Student: How does a binder grip a site where lysines and arginines are mixed with acidic, aromatic and greasy side chains? Covering the greasy ones could strip water from the charges too.

Tutor: That is the problem posed by this target, a DUF669 domain-containing protein from Parcubacteria group bacterium ADurb.Bin216. The binder is a nanobody. Every structure and outcome here is computed, and none is measured.

Student: The target is: MSFLNQNFDDVFEPKSVKEGEYQLRVLDAQTKTSAKTGGEYISAKLEIIGEPEAKDINHVMMLPTQNDDLKKKNSRLSAIANFLKACGLDPASTGNIQELIGCTCWAILIEETDPEYGMQNRIRKFVVGR

The starting nanobody is: QVQLQESGGGLVQPGGSLRLSCSASGSIYMIIEVGWYRQALGKQRELVANIDIDDSTIYIDSVKGRFTISRDNAKNMVYLQMNSLKPEDTAVYFCNAKILLAGRPFRDYPYWGQGTQVTVSS

The predicted pose of the binder on its target:
Amino acid sequence: MSFLNQNFDDVFEPKSVKEGEYQLRVLDAQTKTSAKTGGEYISAKLEIIGEPEAKDINHVMMLPTQNDDLKKKNSRLSAIANFLKACGLDPASTGNIQELIGCTCWAILIEETDPEYGMQNRIRKFVVGR
Amino acid sequence: QVQLQESGGGLVQPGGSLRLSCSASGSIYMIIEVGWYRQALGKQRELVANIDIDDSTIYIDSVKGRFTISRDNAKNMVYLQMNSLKPEDTAVYFCNAKILLAGRPFRDYPYWGQGTQVTVSS
Repeated sequence: MSFLNQNFDDVFEPKSVKEGEYQLRVLDAQTKTSAKTGGEYISAKLEIIGEPEAKDINHVMMLPTQNDDLKKKNSRLSAIANFLKACGLDPASTGNIQELIGCTCWAILIEETDPEYGMQNRIRKFVVGR
Repeated sequence: QVQLQESGGGLVQPGGSLRLSCSASGSIYMIIEVGWYRQALGKQRELVANIDIDDSTIYIDSVKGRFTISRDNAKNMVYLQMNSLKPEDTAVYFCNAKILLAGRPFRDYPYWGQGTQVTVSS
């Protein structure tokens, strides 16, 4: 036993997964505000279910601002609504961002390369209606 | 961690153009937003232009129609094209970005560049 009372023999290097459809679990979700513009955004952290060696995924969605035209406002609300629906939540009655924590959803994932961190996954879109 | 480096400043005559660049280096998952501030001698630093993750842009009124902010996410570069420059545009220009870091606990932090001087004079 190490001084931490832990076994280090099976430590693995976290990986990305190949592009495809995966089930995710929301680990954390917060609304954050730009100090520069006053704009708000949702920042979420998700894990890939069934992929214990995979890196967690970060997902960011902007909330509408008063300066958005109708098309942009709709695009932003639609993205948020799709995430909520994919998690089994009703956008019209979800009262708190914390309701997302622990929810599961299906999503299409892609791989992207970071020069220092290596391959990482990003959500291309959520699958609604499962 | 992350460093921002501005370039492209210089001395230019009224009516001229400059293109500022902001290069972001380090372990970057996502640039949530990035903007240009300027600070003229004896003045407070002011936001000039901002671009967010959806390519939505904001400009202060005095630069609308003359300045264009853009970005190239593949290169982690942000640009400010400054046309029809006026003496009142003389300032140190700073980039500021809100960046989500790759490969670690999910954190986003504001980062500032060192600044690049723009001087518009006859």

Numbering runs sequentially along each chain, with no antibody scheme, and each step is compared with the best design so far, the reference. Do the binder swaps E33Q and L100N give better predicted affinity?

Tutor: No, far poorer predicted affinity. In the reference, E33 in CDR1 hydrogen-bonds to target S34, and L100 in CDR3 rests against target N58. The variant cannot be placed reliably, so its contacts are unknown, and neither swap can be blamed alone.

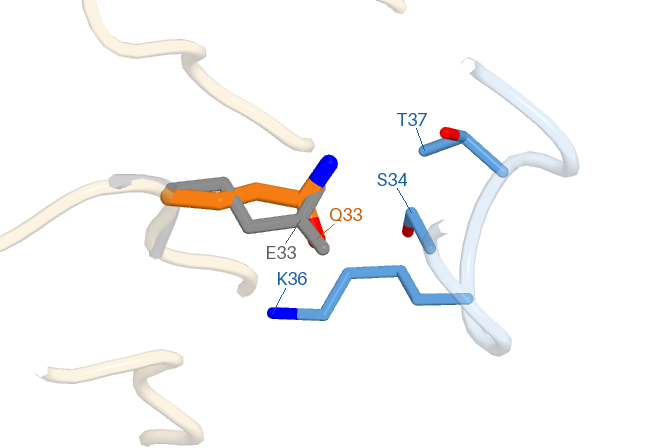
E33Q laid onto the reference pose, with the old side chain gray, the new one orange, and target S34, K36 and T37 blue. Here and below, any dashes link polar atoms that lie close in one sampled model; only those that persist from model to model count as bonds in the text.

Student: Does P110D enhance modelled binding?

Tutor: Yes, modelled binding improves, and this becomes the reference. The CDR3 proline has no steady partner, whereas aspartate forms a salt bridge with K36 in a target loop. Binder E33 also pairs with that lysine. These charge pairs probably outweigh the hydrogen bonds lost from binder K98 and the backbone of binder N96.

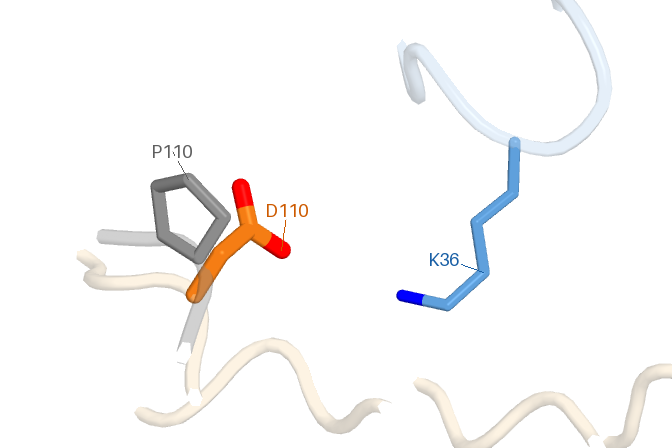
P110D beside target K36.

Student: Do K98L and P105L make it a weaker binder in the prediction?

Tutor: No, a much stronger one is predicted, and both carry forward. Binder K98 only grazes target K36 and Y41, while leucine settles against target S34 and Y41. Trading a positive charge near a lysine for a nonpolar contact plausibly helps. Binder L105 gains just a light touch on target K45, but the two effects aren't separated.

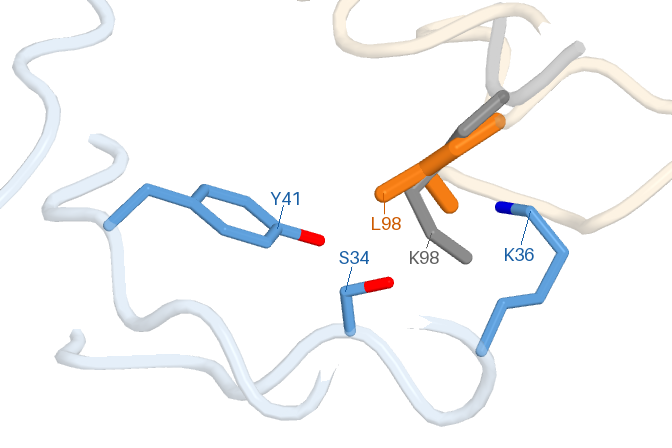
K98L among target S34, K36 and Y41.

Student: What's the verdict on R107E?

Tutor: Unfavourable, with weaker predicted binding. Neither side chain at this CDR3 position holds the target, so direct contacts don't explain it. Binder R104 loses its backbone hydrogen bond to target K45, which may reflect a disturbed loop.

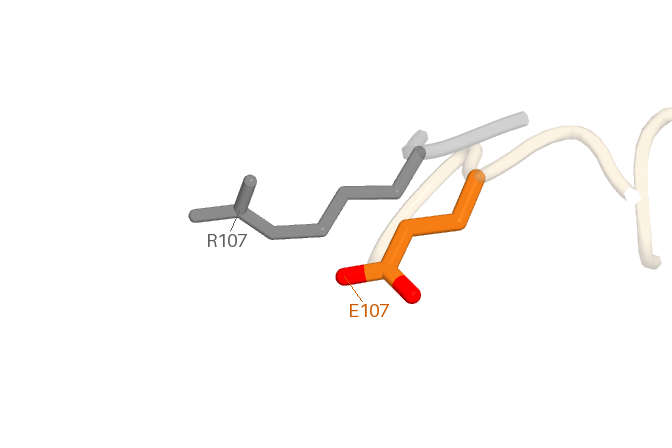
R107E, with no target residue near enough to draw.

Student: Are S56E and F106Y expected to give better affinity than the reference has?

Tutor: No, expected affinity is far poorer. In CDR2, E56 gains a salt bridge with target K72, but neighbouring binder D54 loses contacts with target K72 and R76. Binder F106 lies across target K45, D56, I57 and N58; tyrosine shifts to hydrogen-bond with the target backbone at D28 and S43. The new bonds may come at the cost of a better arrangement.

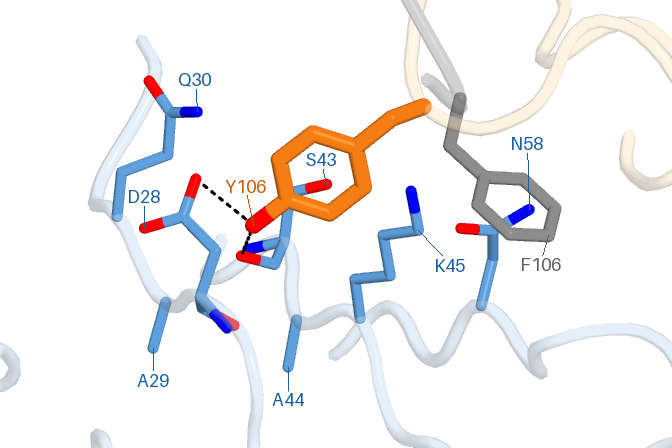
F106Y with target D28, S43, A44, K45 and N58.

Student: Does F106Y paired with E33D enhance predicted binding?

Tutor: No, it sharply reduces predicted binding. Binder E33 hydrogen-bonds to target S34 and T37, while the shorter aspartate reaches only S34. The tyrosine keeps target K45 and N58 but loses D56 and I57. Either loss could matter.

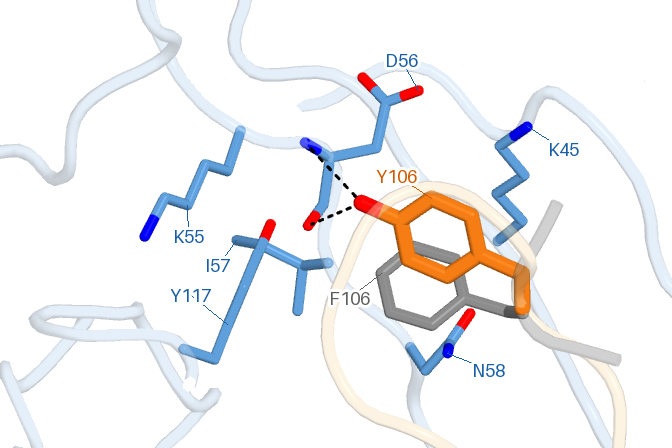
F106Y near target K45, D56, I57 and N58.

Student: Do Y29F and L105M weaken the modelled binding?

Tutor: Yes, it is modelled as much weaker. Y29 in CDR1 hydrogen-bonds to the target backbone at N58 and N121. Phenylalanine still lies against target N58 and Q120, but has no hydroxyl for those bonds. Binder position 105 only brushes target K45 either way, so the hydroxyl is the likelier cause, though it isn't isolated.

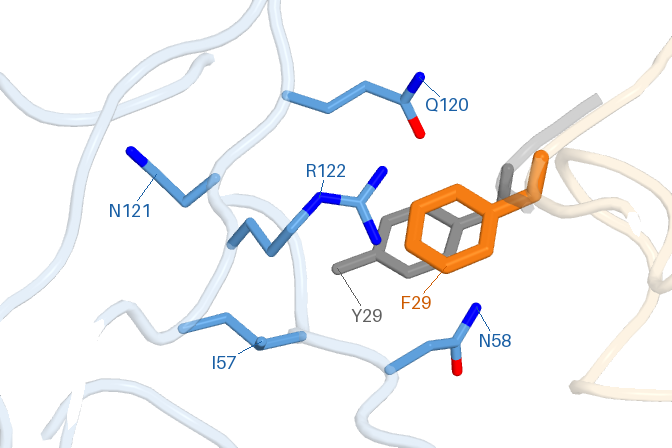
Y29F among target N58, Q120, N121 and R122.

Student: How does I32L fare?

Tutor: Very unfavourably, with much weaker predicted binding. Both isomers sit against target Y41 and V60, so the local contacts don't explain it. Binder D110 loses its salt bridge with target K36, suggesting that moving the side chain's branch changes how the binder seats.

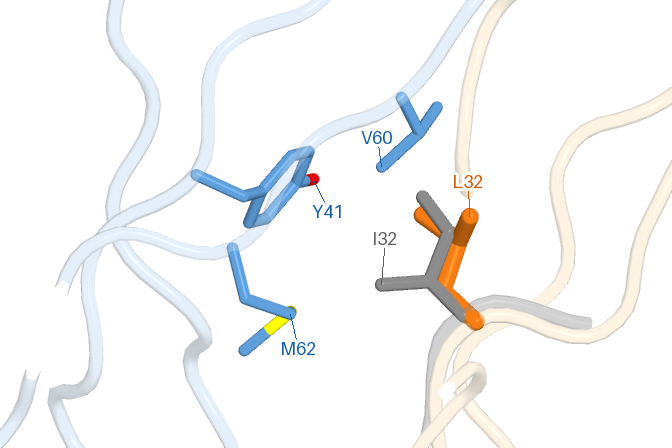
I32L beside target Y41, V60 and M62.

Student: Do L98F and G103A give better computed affinity?

Tutor: No, computed affinity is far poorer. Phenylalanine keeps target Y41 but loses S34, and alanine gives up glycine's faint contact with target Y117. The ring may be too bulky, or the loop may need glycine's flexibility.

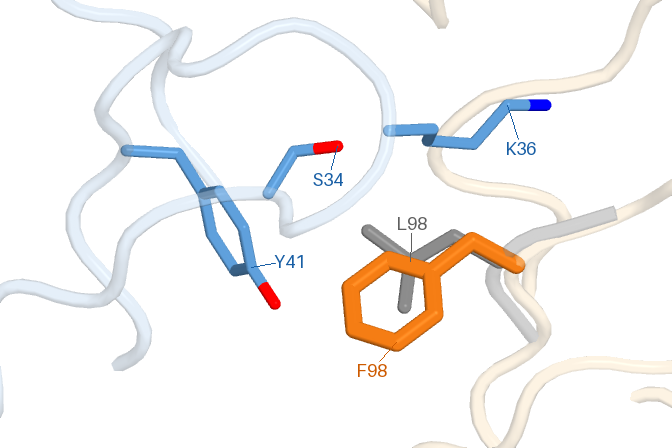
L98F with target S34, K36 and Y41.

Student: Is E33R predicted to enhance binding?

Tutor: No, it is predicted to reduce it greatly. Glutamate hydrogen-bonds to target S34 and T37, while the arginine variant has no dependable placement. A long, positive side chain probably suits the neighbourhood of target K36 poorly.

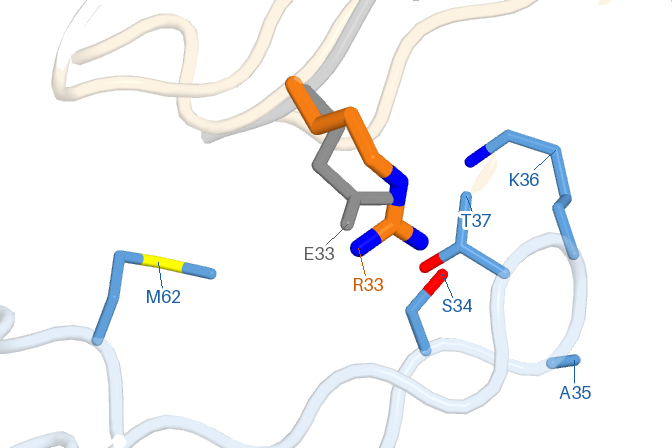
E33R laid onto the reference pose near target S34, K36 and T37.

Student: Do E33S and D54V make a weaker predicted binder?

Tutor: Yes, far weaker in the prediction. Serine scarcely reaches target S34. Binder D54 has a salt bridge with R76 on a target helix; valine instead meets target G39, M62 and T65. The whole binder shifts, and its D52 loses R76 too. The two replaced acids may help fix its orientation.

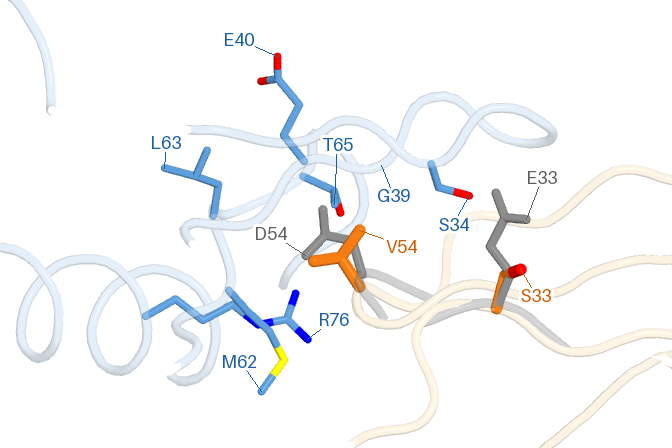
D54V and E33S, with the old binder laid onto the new pose, near target S34, G39, M62, T65 and R76.

Student: What's the verdict on D108F?

Tutor: Unfavourable: modelled binding weakens. This CDR3 aspartate forms a salt bridge with target K32 and a hydrogen bond with target Y41. Phenylalanine leans on target K32 and S43, which apparently doesn't repay the lost polar bonds.

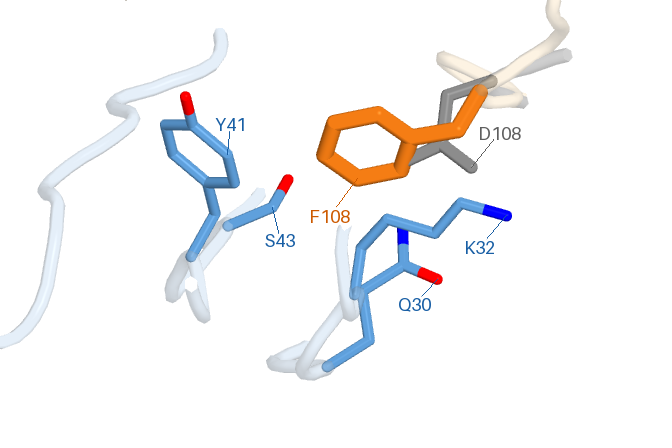
D108F among target Q30, K32, Y41 and S43.

Student: Do I32N and D110S improve the expected affinity?

Tutor: No, expected affinity falls steeply, and no trustworthy pose emerges. Asparagine puts a polar group where isoleucine covers target Y41 and V60, and serine removes the charge that pairs with target K36. Both could hurt.

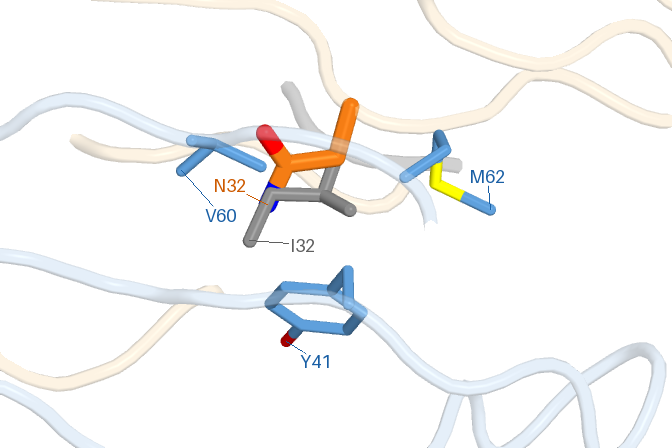
I32N with target Y41, V60 and M62.

Student: Do L100I and F106G enhance computed binding?

Tutor: Yes, computed binding improves, and both join the reference. Isoleucine keeps leucine's contact with target N58. Glycine gives up the ring's contacts, but its backbone hydrogen-bonds to target K32 and N58, and binder L105 now covers the ring's former patch. CDR1 also gains backbone bonds to target E116 and Q120. Glycine may let CDR3 settle differently, though neither swap is tested alone.

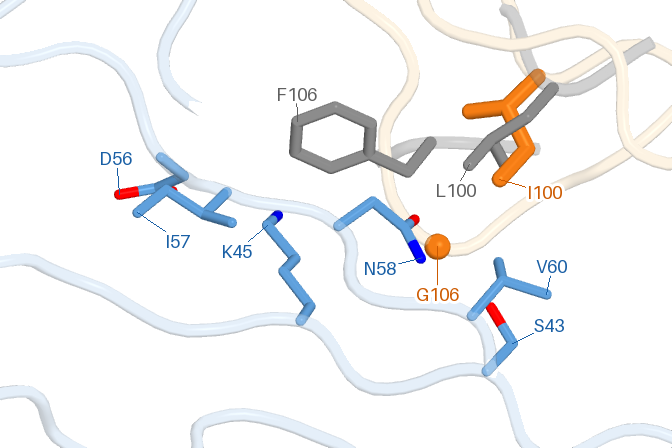
F106G and L100I near target K45, D56, I57 and N58.

Student: Does S27N weaken predicted binding?

Tutor: No, predicted binding is about unchanged, and the reference keeps serine. Serine has no steady partner, while asparagine touches target Y117 and bonds to it through the binder backbone. An added contact need not bring a gain.

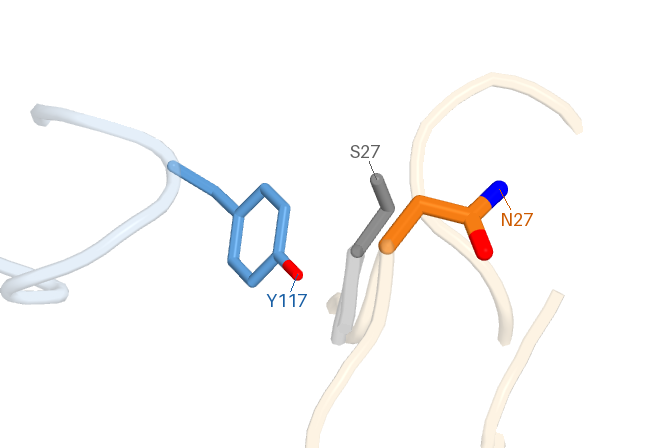
S27N beside target Y117.

Student: And the verdict on M30L?

Tutor: Neutral. Modelled binding is about the same, so methionine stays. It touches target V60 and R122, while leucine keeps only V60, suggesting that the second contact matters little.

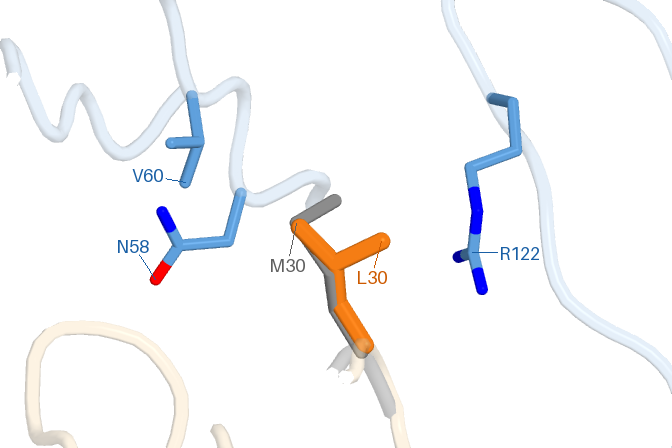
M30L with target N58, V60 and R122.

Student: Do Y29D and G103M give better predicted affinity?

Tutor: No, far poorer predicted affinity. Aspartate gains a salt bridge with target R122, and methionine meets target Y117 more fully than glycine does. But tyrosine's bonds to the target backbone at N58 and N121 disappear, as with Y29F. That shared loss suggests they matter, although both variants carry a second swap.

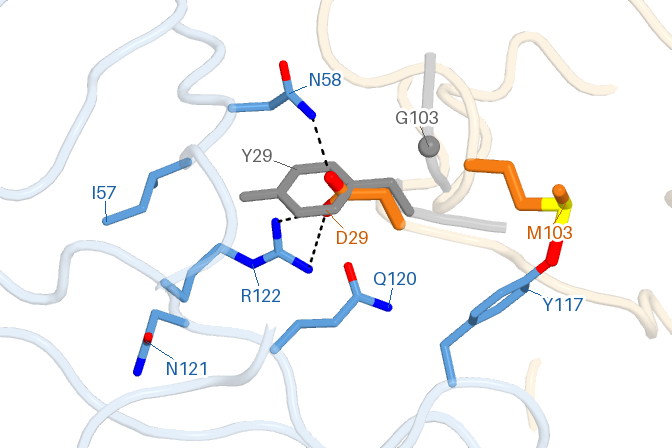
Y29D and G103M among target N58, Y117, Q120, N121 and R122.

Student: Which design is best overall?

Tutor: The one carrying K98L, L100I, P105L, F106G and P110D, all in CDR3. It is predicted to bind far better than the start, with a confidently modelled interface.

Its sequence is: QVQLQESGGGLVQPGGSLRLSCSASGSIYMIIEVGWYRQALGKQRELVANIDIDDSTIYIDSVKGRFTISRDNAKNMVYLQMNSLKPEDTAVYFCNALIILAGRLGRDYDYWGQGTQVTVSS

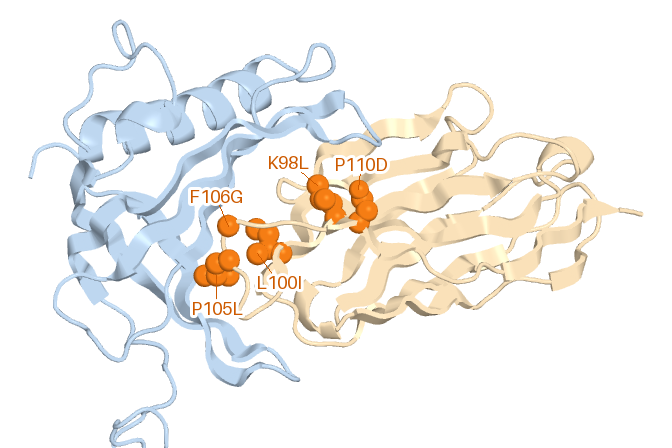
The final complex, with the target pale blue, the binder pale orange and the changed side chains as orange spheres.

Student: So what does this target want from a binder?

Tutor: The predictions favour acids placed where they reach the target's basic residues: binder D110 at K36, D108 at K32, and D52 and D54 at R76. Binder position 33 seems to need glutamate's length and charge beside target S34 and T37.

They also favour binder Y29, whose hydroxyl reaches the target backbone, and aliphatic side chains of suitable shape: I32 and L98 against target Y41, and I100 against target N58. Binder G106 works in company with I100 and L105, while positions 27 and 30 tolerate the modest swaps tried.

They argue against a positive charge at binder position 33, reshaping I32, removing Y29's hydroxyl, or adding an acid without a partner, as in R107E. Tyrosine at 106 and phenylalanine at 98 also look unpromising, though each appears only alongside another swap.